A binder for this site has to cover greasy side chains and an aromatic ring while coping with the acidic groups beside them. The surface, built from helix, strands and loops, belongs to an ABM domain-containing protein from a Chloroflexota bacterium, and the binder is a nanobody. All structures and effects here are computed, so each verdict reflects a modelled interface and no laboratory measurement.

Target sequence: MIVRALRLRVARPRVATFNALMRRQLALMREQPGLIYVRLARRILGDGGEEAILFEEWADADSLYAWVGPRLTEPRLVAGARELTEEIAVAHYEMLPEEGERDDAVDDQLPADVATPEFEGRAPGG

Starting nanobody: QVQLVESGGGLVQAGGSLRLSCAASGITLSKYITAWYRQDPGKQRALVARIETSGKTYYDDSVKGRFTISRDNAKNTVHLQMNSLKPEDTAVYYCNAVNLLRIASYWGQGTQVTVSS

Predicted starting complex, target first:
């Protein structure tokens, strides 16, 4: 699984319109093949503007490529939404496997030279 | 530095064939999703064919059965075999290579394909 995150900044006068367009964005994206999960989160800034994160979880790199194509840093947003933003930054992440997922490279196996793990705050970890 | 260099374009009669090549330096193509795009004047580039790191392929419906994308890992090249060419296939063809986790996308400079009737 691959995660695409868009961090967006929106000035106060544009926030209401932006959020309305983003509701349409989420509805459209939920129909996209290979999209597992999509949510919009926000924090309100001191000037009343907002910083939002559009979190997109895709089944594989191919599904994400079908959505965005080769211009990886260009946001794919409904018409009008991009023009309401002051900033957009795009990042991609590999979703690490969980218990029960098929991946032999899972980090649940400790190297032989590593001591039994403990939570921080009892002894210095390495 | 990364370079993609296309070759093999030119003028061909309808019904003919061309083989496009994309030679890469500075990256290992087998670790990239690679693709051929076409561009018509005044339009955005459109996907023609792609080959994934696994070797799985995808074709636009308009070229399916006529075009074949392939990758030669030893020569670090990607090819587009274009058969049964039609005047509609006339365009500039671009090689593209992407790695989604690195947010890396590279383009060649393009090669002209012209199909005369």
């Amino acid at each position: 699984m691959i995660v695409r995150a868009l961090r967006l900044r929106v000035a106060r006068p544009r926030v209401a319109t932006f959020n309305a367009l983003m509701r349409r964005q989420l509805a459209l994206m939920r129909e996209q093949p290979g999209l597992i999960y999509v949510r919009l989160a926000r924090r309100i800034l001191g000037d009343g503007g907002e910083e939002a994160i559009l979190f997109e979880e895709w089944a594989d790199a191919d599904s994400l490529y079908a959505w965005v194509g080769p211009r990886l840093t260009e946001p794919r947003l409904v018409a009008g939404a991009r023009e309401l933003t002051e900033e957009i930054a795009v990042a991609h992440y590999e979703m690490l496997p969980e218990e029960g997922e098929r991946d032999d490279a899972v980090d649940d196996q400790l190297p032989a030279d590593v001591a039994t793990p403990e939570f921080e705050g009892r002894a210095p970890g390495g | 530095q990364v370079q993609l260099v296309e070759s093999g374009g030119g003028l061909v009669q309808a019904g003919g064939s061309l083989r496009l090549s994309c030679a890469a330096s500075g990256i290992t193509l087998s670790k990239y999703i690679t693709a051929w795009y076409r561009q018509d004047p005044g339009k955005q580039r459109a996907l023609v064919a792609r080959i994934e790191t696994s070797g799985k392929t995808y074709y636009d419906d308009s070229v399916k059965g006529r075009f074949t994308i392939s990758r030669d890992n030893a020569k670090n090249t990607v090819h587009l075999q274009m058969n049964s060419l039609k005047p509609e296939d006339t365009a500039v063809y671009y090689c593209n290579a992407v790695n989604l986790l690195r947010i890396a996308s590279y383009w060649g400079q393009g090669t002209q394909v012209t199909v005369s009737s």

Residues are numbered sequentially along each chain, without an antibody numbering scheme. At the outset, the nanobody's CDR1 and CDR2 loops face the target's helix around Asp62 and Tyr65. CDR3 reaches across the target's Pro70 and Leu72 to the strands carrying Ile2 and His92 through Glu94. Each round alters the parent sequence, meaning the best design so far, and is judged against it. Swapped residues always belong to the nanobody.

## Round 1: position 101

Histidine goes in place of Leu101, a CDR3 residue that rests against the target's Ile2, Tyr93 and Glu94. The variant ranks worse and is set aside. It cannot be placed reliably on the target, so its contacts are unknown, but a polar ring may be a poor substitute for leucine on this partly greasy patch.

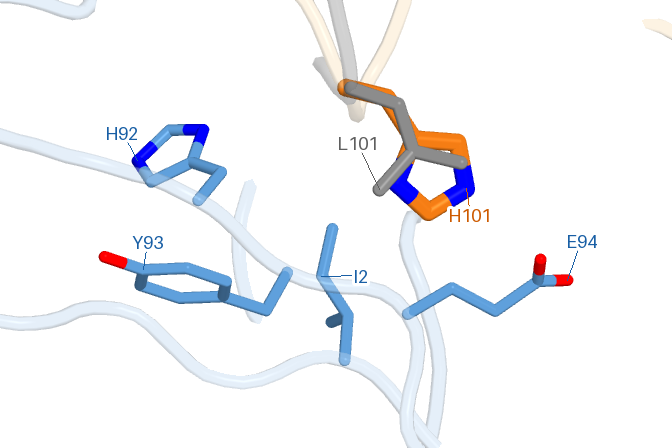
Histidine in place of Leu101, overlaid on the parent's pose near Ile2, His92, Tyr93 and Glu94, with the old side chain gray, the new one orange and target residues blue. Throughout, dashed lines are the polar contacts of just the one model drawn; the text counts only contacts that most of the models share.

## Round 2: position 101

Next comes tyrosine in place of Leu101, at the same contact with the target's Ile2, Tyr93 and Glu94. This swap is predicted to diminish binding, and leucine stays. The binding geometry is again uncertain. A rigid, hydroxyl-tipped ring may fit these strands less comfortably than a flexible hydrocarbon.

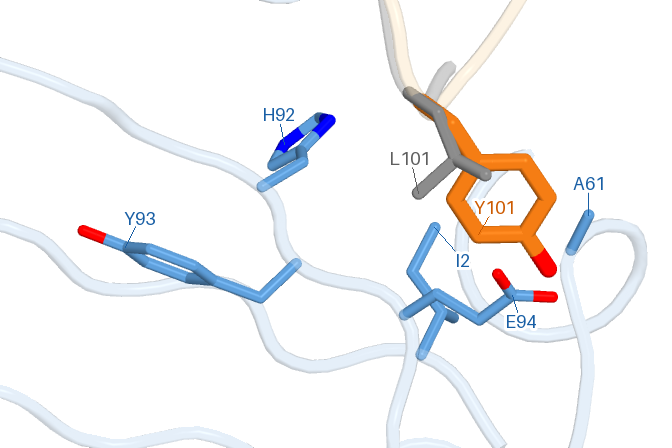
Tyrosine in place of Leu101, overlaid on the parent's pose near the target's Ile2, Ala61, His92, Tyr93 and Glu94.

## Round 3: position 99

This round puts aspartate in place of Asn99, a CDR3 residue that only grazes the target's Leu72. The predicted effect is positive, and the variant becomes the parent sequence. Asp99 has the same faint contact, so the interface does not explain the gain. An influence on the loop's own conformation is one possibility.

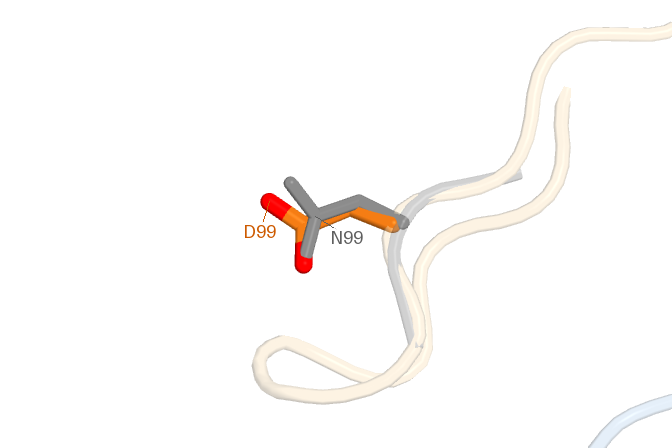
Aspartate in place of Asn99, with no target residue near enough to be drawn.

## Round 4: positions 50, 100, 101 and 105

Four swaps arrive together: tyrosine in place of Arg50, threonine in place of Leu100, serine in place of Leu101 and aspartate in place of Ser105. Arg50, in CDR2, leans on the target's Tyr65. Leu100 touches Ile2, Ala61, Leu64 and Leu72, and its backbone hydrogen-bonds to His92. Leu101 covers its strand patch, and Ser105 hydrogen-bonds to the backbone of the target's Pro70.

The combination is a far poorer predicted binder and is dropped. No dependable arrangement of the complex emerges. Trading two leucines for small polar residues plausibly removes much hydrophobic contact, though no single swap can be blamed.

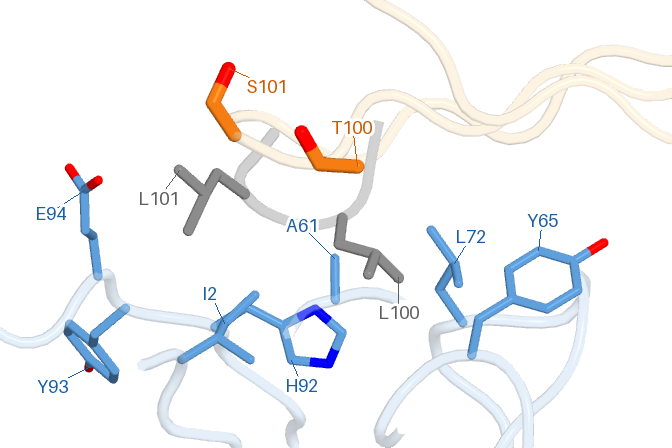
Threonine and serine in place of Leu100 and Leu101, overlaid on the parent's pose near the target's Ile2, Ala61, Tyr65, Leu72 and His92 through Glu94.

## Round 5: position 101

Threonine is tried in place of Leu101, the neighbor of the target's Ile2, Tyr93 and Glu94. The variant ranks far worse, leaving the parent sequence unchanged. Its position on the target is unresolved, but threonine is shorter and more polar, and probably covers too little of the patch.

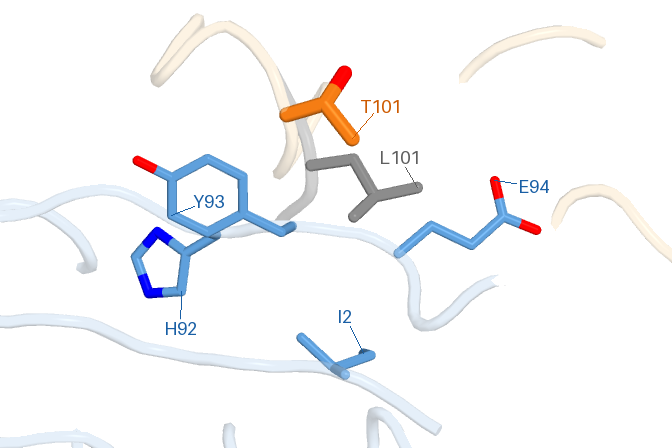
Threonine in place of Leu101, with the target's Ile2, His92, Tyr93 and Glu94.

## Round 6: positions 52, 99, 104 and 105

This variant has aspartate in place of Glu52, asparagine in place of Asp99, glycine in place of Ala104 and alanine in place of Ser105. Glu52, in CDR2, lies against the target's like-charged Asp62. Asp99 and Ala104 brush Leu72, while Ser105 bonds to the Pro70 backbone.

The predicted effect is strongly negative, and none of the swaps is kept. There is no trustworthy model of the new contacts. The set undoes round 3, removes a hydrogen-bonding hydroxyl and may loosen CDR3, any of which could contribute.

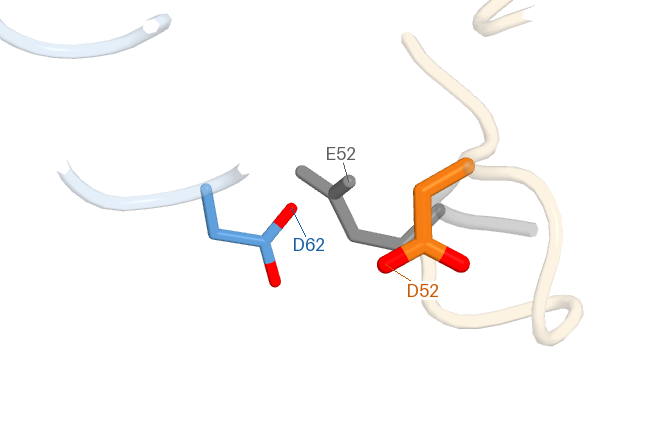
Aspartate in place of Glu52, with the target's Asp62.

## Round 7: position 101

Tryptophan in place of Leu101 presents the largest side chain to leucine's partners on the target, Ile2, Tyr93 and Glu94. The design is predicted to bind much more weakly and is discarded. It finds no well-defined placement. Tryptophan is largely hydrophobic, so its size or shape is the likelier problem.

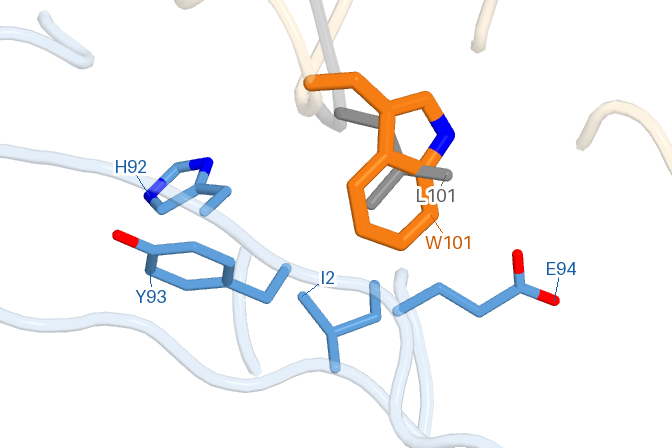
Tryptophan in place of Leu101, with the target's Ile2, His92, Tyr93 and Glu94.

## Round 8: position 101

Aspartate in place of Leu101 brings a charge to the spot where leucine meets the target's Ile2, Tyr93 and Glu94. The swap is predicted to diminish binding sharply, so the parent sequence stands. The modelled complex is too uncertain to inspect, but a carboxylate would give up hydrophobic contact and could repel Glu94.

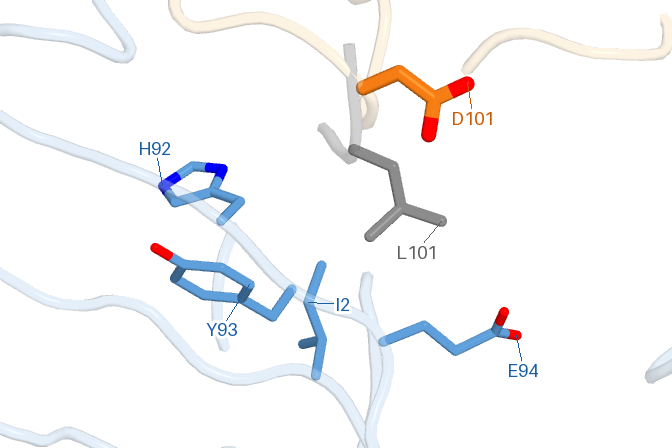
Aspartate in place of Leu101, overlaid on the parent's pose near the target's Ile2, His92, Tyr93 and Glu94.

## Round 9: position 101

Isoleucine in place of Leu101 shifts the branch point of the side chain touching the target's Ile2, Tyr93 and Glu94. The two designs rank about level, and leucine is retained. Ile101 reaches the same partners, which suggests that an aliphatic group of this size matters more than its exact branching.

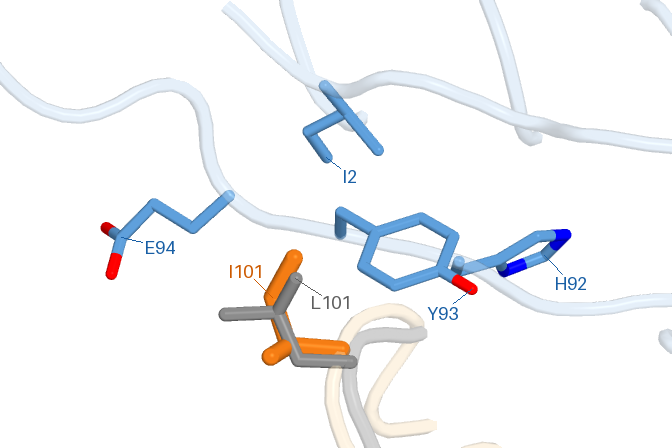
Isoleucine in place of Leu101, with the target's Ile2, His92, Tyr93 and Glu94.

## Round 10: position 52

Here glycine goes in place of Glu52, whose acidic side chain presses against the target's Asp62. The swap is predicted to boost binding and enters the parent sequence. Gly52 hardly meets Asp62, and the close pairing of negative charges is gone. Relieving that repulsion probably outweighs the lost contact.

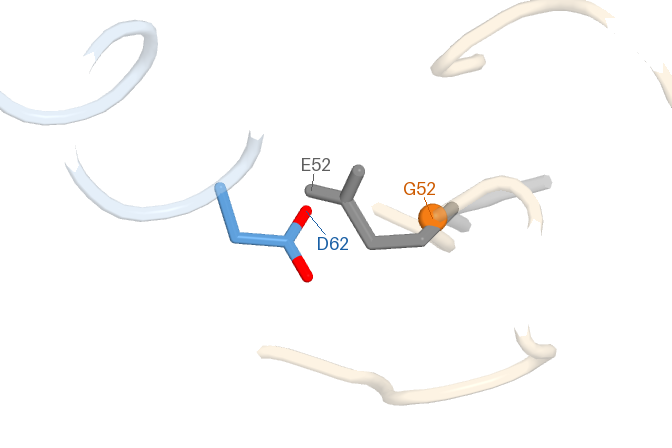
Glycine in place of Glu52, with the target's Asp62.

## Round 11: position 33

Valine in place of Ile33 trims one carbon from a CDR1 residue lying against the target's Ala61 and Tyr65. The result is a poorer predicted binder, and isoleucine stays for the next round. Val33 keeps both partners, but the nanobody's Leu100 loses contact with the target's Leu72. The smaller residue may let the neighboring packing shift.

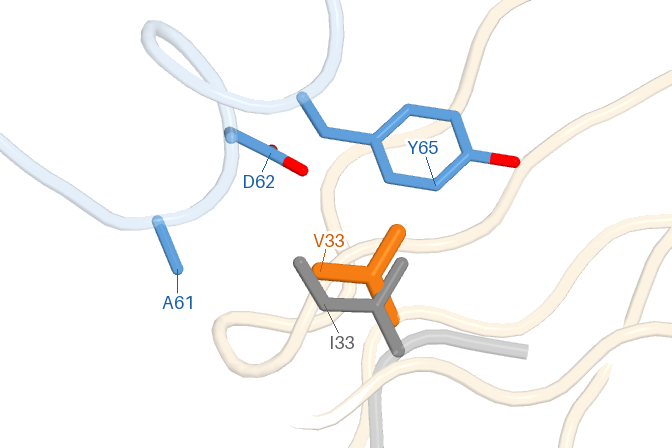
Valine in place of Ile33, with the target's Ala61, Asp62 and Tyr65.

## Round 12: position 100

The swap is isoleucine in place of Leu100, which sits among the target's Ile2, Ala61, Leu64 and Leu72 and makes a backbone hydrogen bond to His92. This variant ranks better and takes over as the parent sequence. Ile100 keeps Ala61, Leu64 and the hydrogen bond, gives up Ile2 and Leu72, and gains Tyr65. A snugger fit against the helix may compensate for the narrower reach.

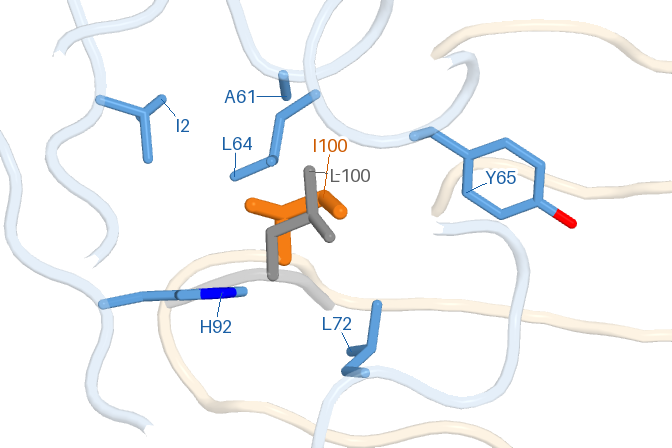
Isoleucine in place of Leu100, with the target's Ile2, Ala61, Leu64, Tyr65, Leu72 and His92.

## Round 13: positions 33, 100, 102 and 103

This round combines valine in place of Ile33, phenylalanine in place of Ile100, glutamate in place of Arg102 and serine in place of Ile103. Ile33 touches the target's Ala61 and Tyr65, while Ile100 meets Ala61, Leu64 and Tyr65 and bonds to His92. In CDR3, Arg102 has no consistent partner, and Ile103 lies against the target's Leu72, Ala91 and His92.

The variant is predicted to bind more tightly, and all four swaps are carried forward. Phe100 spans the target's Ile2, Ala61, Leu64, Tyr65, Val68, Leu72 and His92, although the backbone hydrogen bond no longer appears. Val33 keeps its partners, Glu102 makes no lasting contact, and Ser103 only skims Leu72. Elsewhere, the nanobody's Ala35 gains Tyr65 and Ser105 gains Leu72, while Val98 loses Pro70.

The ring may fill the hydrophobic hollow more completely, with smaller neighbors making room, but no swap is isolated here. Valine at 33 ranked worse alone, so it is either context-dependent or a cost the others offset.

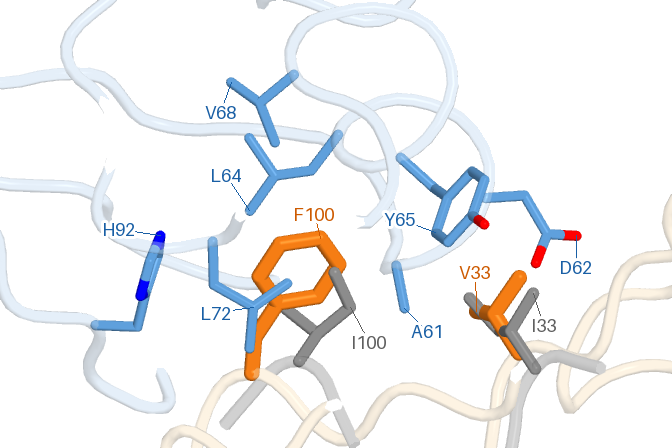
Phenylalanine in place of Ile100 and valine in place of Ile33, with the target's Ala61, Asp62, Leu64, Tyr65, Val68, Leu72 and His92.

## Round 14: positions 50, 53, 101 and 105

The swaps are histidine in place of Arg50, methionine in place of Thr53, valine in place of Leu101 and arginine in place of Ser105. Arg50 rests on the target's Tyr65 and Ala66, and Thr53, in CDR2, makes a backbone hydrogen bond to Asp62. Leu101 now touches Tyr93 and Glu94, while Ser105 bonds to Pro70 and contacts Leu72.

Together they rank worse and are rejected. His50 exchanges Ala66 for Asp62, the backbone bond to Asp62 passes from position 53 to Gly52, and Val101 reaches only Glu94. Arg105 preserves the Pro70 bond. The nanobody's Val98 shifts from Leu72 to Pro70, and Phe100 loses Ala61. Several small packing losses may add up.

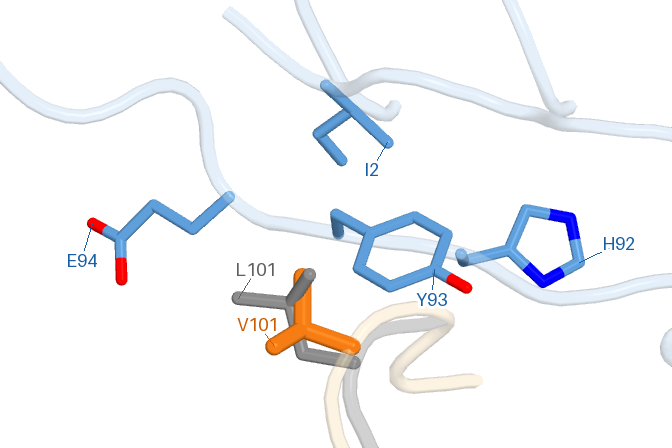
Valine in place of Leu101, with the target's Ile2, His92, Tyr93 and Glu94.

## Round 15: position 50

Leucine goes in place of Arg50, whose long side chain lies along the target's Tyr65 and Ala66. The predicted effect is negative, so arginine remains. Leu50 holds Tyr65 but misses Ala66. Arginine's reach probably helps, and its positive charge may suit a helix bearing Asp62, although no salt bridge is seen.

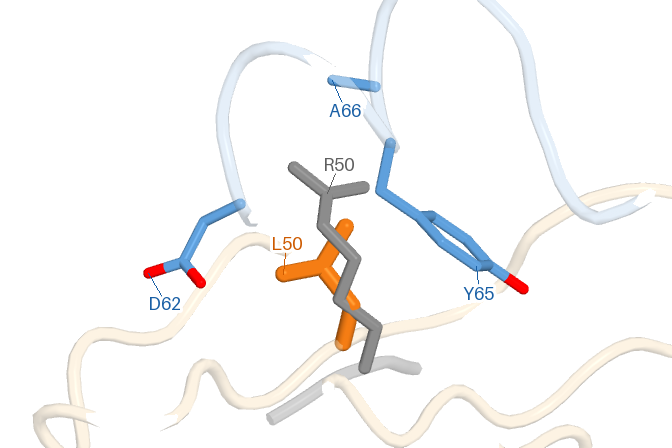
Leucine in place of Arg50, with the target's Asp62, Tyr65 and Ala66.

## Round 16: position 33

Methionine in place of Val33 lengthens the side chain that meets the target's Ala61 and Tyr65. The variant is predicted to bind more weakly and is not adopted. Met33 adds Asp62, and the nanobody's Val98 regains Pro70, but Ala35 loses Tyr65 and Arg50 loses Ala66. The longer chain may nudge its neighbors off the helix.

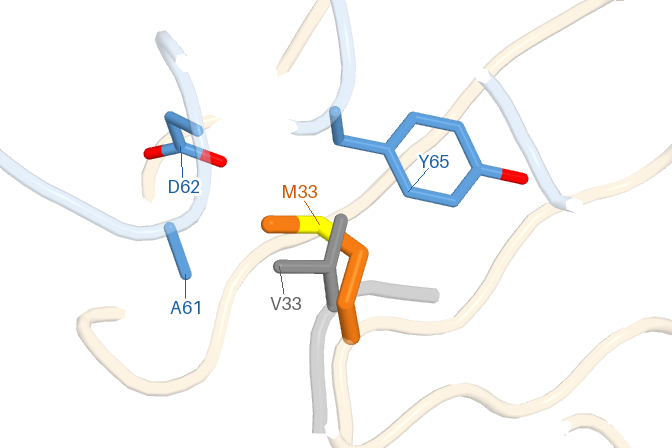
Methionine in place of Val33, with the target's Ala61, Asp62 and Tyr65.

## Round 17: positions 52, 99, 101 and 103

This design carries aspartate in place of Gly52, asparagine in place of Asp99, phenylalanine in place of Leu101 and glycine in place of Ser103. Gly52 has only marginal contact with the target's Asp62, as do Asp99 and Ser103 with Leu72. Leu101 sits against Tyr93 and Glu94.

It is a much poorer predicted binder, and the parent sequence is kept. Asp52 brings a negative charge back beside Asp62, while Asn99 and Gly103 remain peripheral. Phe101 touches Ile2, Tyr93 and Glu94, so a ring can be accommodated here. Renewed repulsion and the loss of Asp99 are plausible causes, given rounds 10 and 3, but the effects cannot be separated.

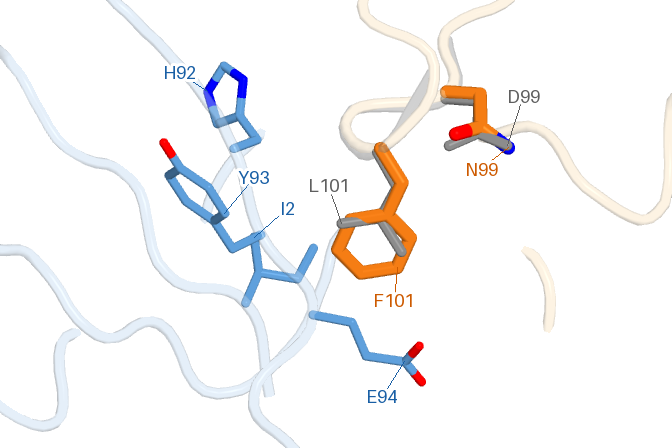
Phenylalanine in place of Leu101 and asparagine in place of Asp99, with the target's Ile2, His92, Tyr93 and Glu94.

## What this target wants

The best design is the one from round 13, which ranks far better than the start and has a confidently predicted interface. Its changes are Val33, Gly52, Asp99, Phe100, Glu102 and Ser103.

Final nanobody: QVQLVESGGGLVQAGGSLRLSCAASGITLSKYVTAWYRQDPGKQRALVARIGTSGKTYYDDSVKGRFTISRDNAKNTVHLQMNSLKPEDTAVYYCNAVDFLESASYWGQGTQVTVSS

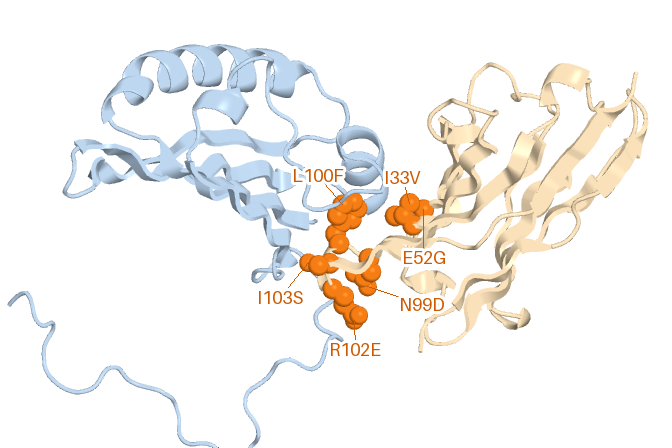
The whole final complex, with the target pale blue, the nanobody pale orange and side chains that differ from the start as orange spheres.

The predictions favor surrounding the target's Tyr65. The nanobody's Val33, Ala35, Arg50, Val98 and Phe100 press against it, while Tyr37 and Asn96 supply hydrogen bonds. Position 33 suits a compact branched residue, and position 50 does better with arginine than leucine. Alongside, Tyr37 and Trp107 cover the target's Pro70, and Ser105 bonds to its backbone.

Position 100 calls for a substantial hydrophobic side chain between the target's helix and strands, with phenylalanine reaching most widely, though it was tried only alongside other swaps. Position 101 prefers leucine or isoleucine against Tyr93 and Glu94. Aspartate is favored over asparagine at 99, for reasons the contacts leave open.

The predictions argue against an acid at position 52 facing the target's Asp62, against methionine at 33, and against polar, charged or very bulky residues at 101. Overall, they favor well-fitted hydrophobic contact, supported by hydrogen bonds and free of like charges at close range.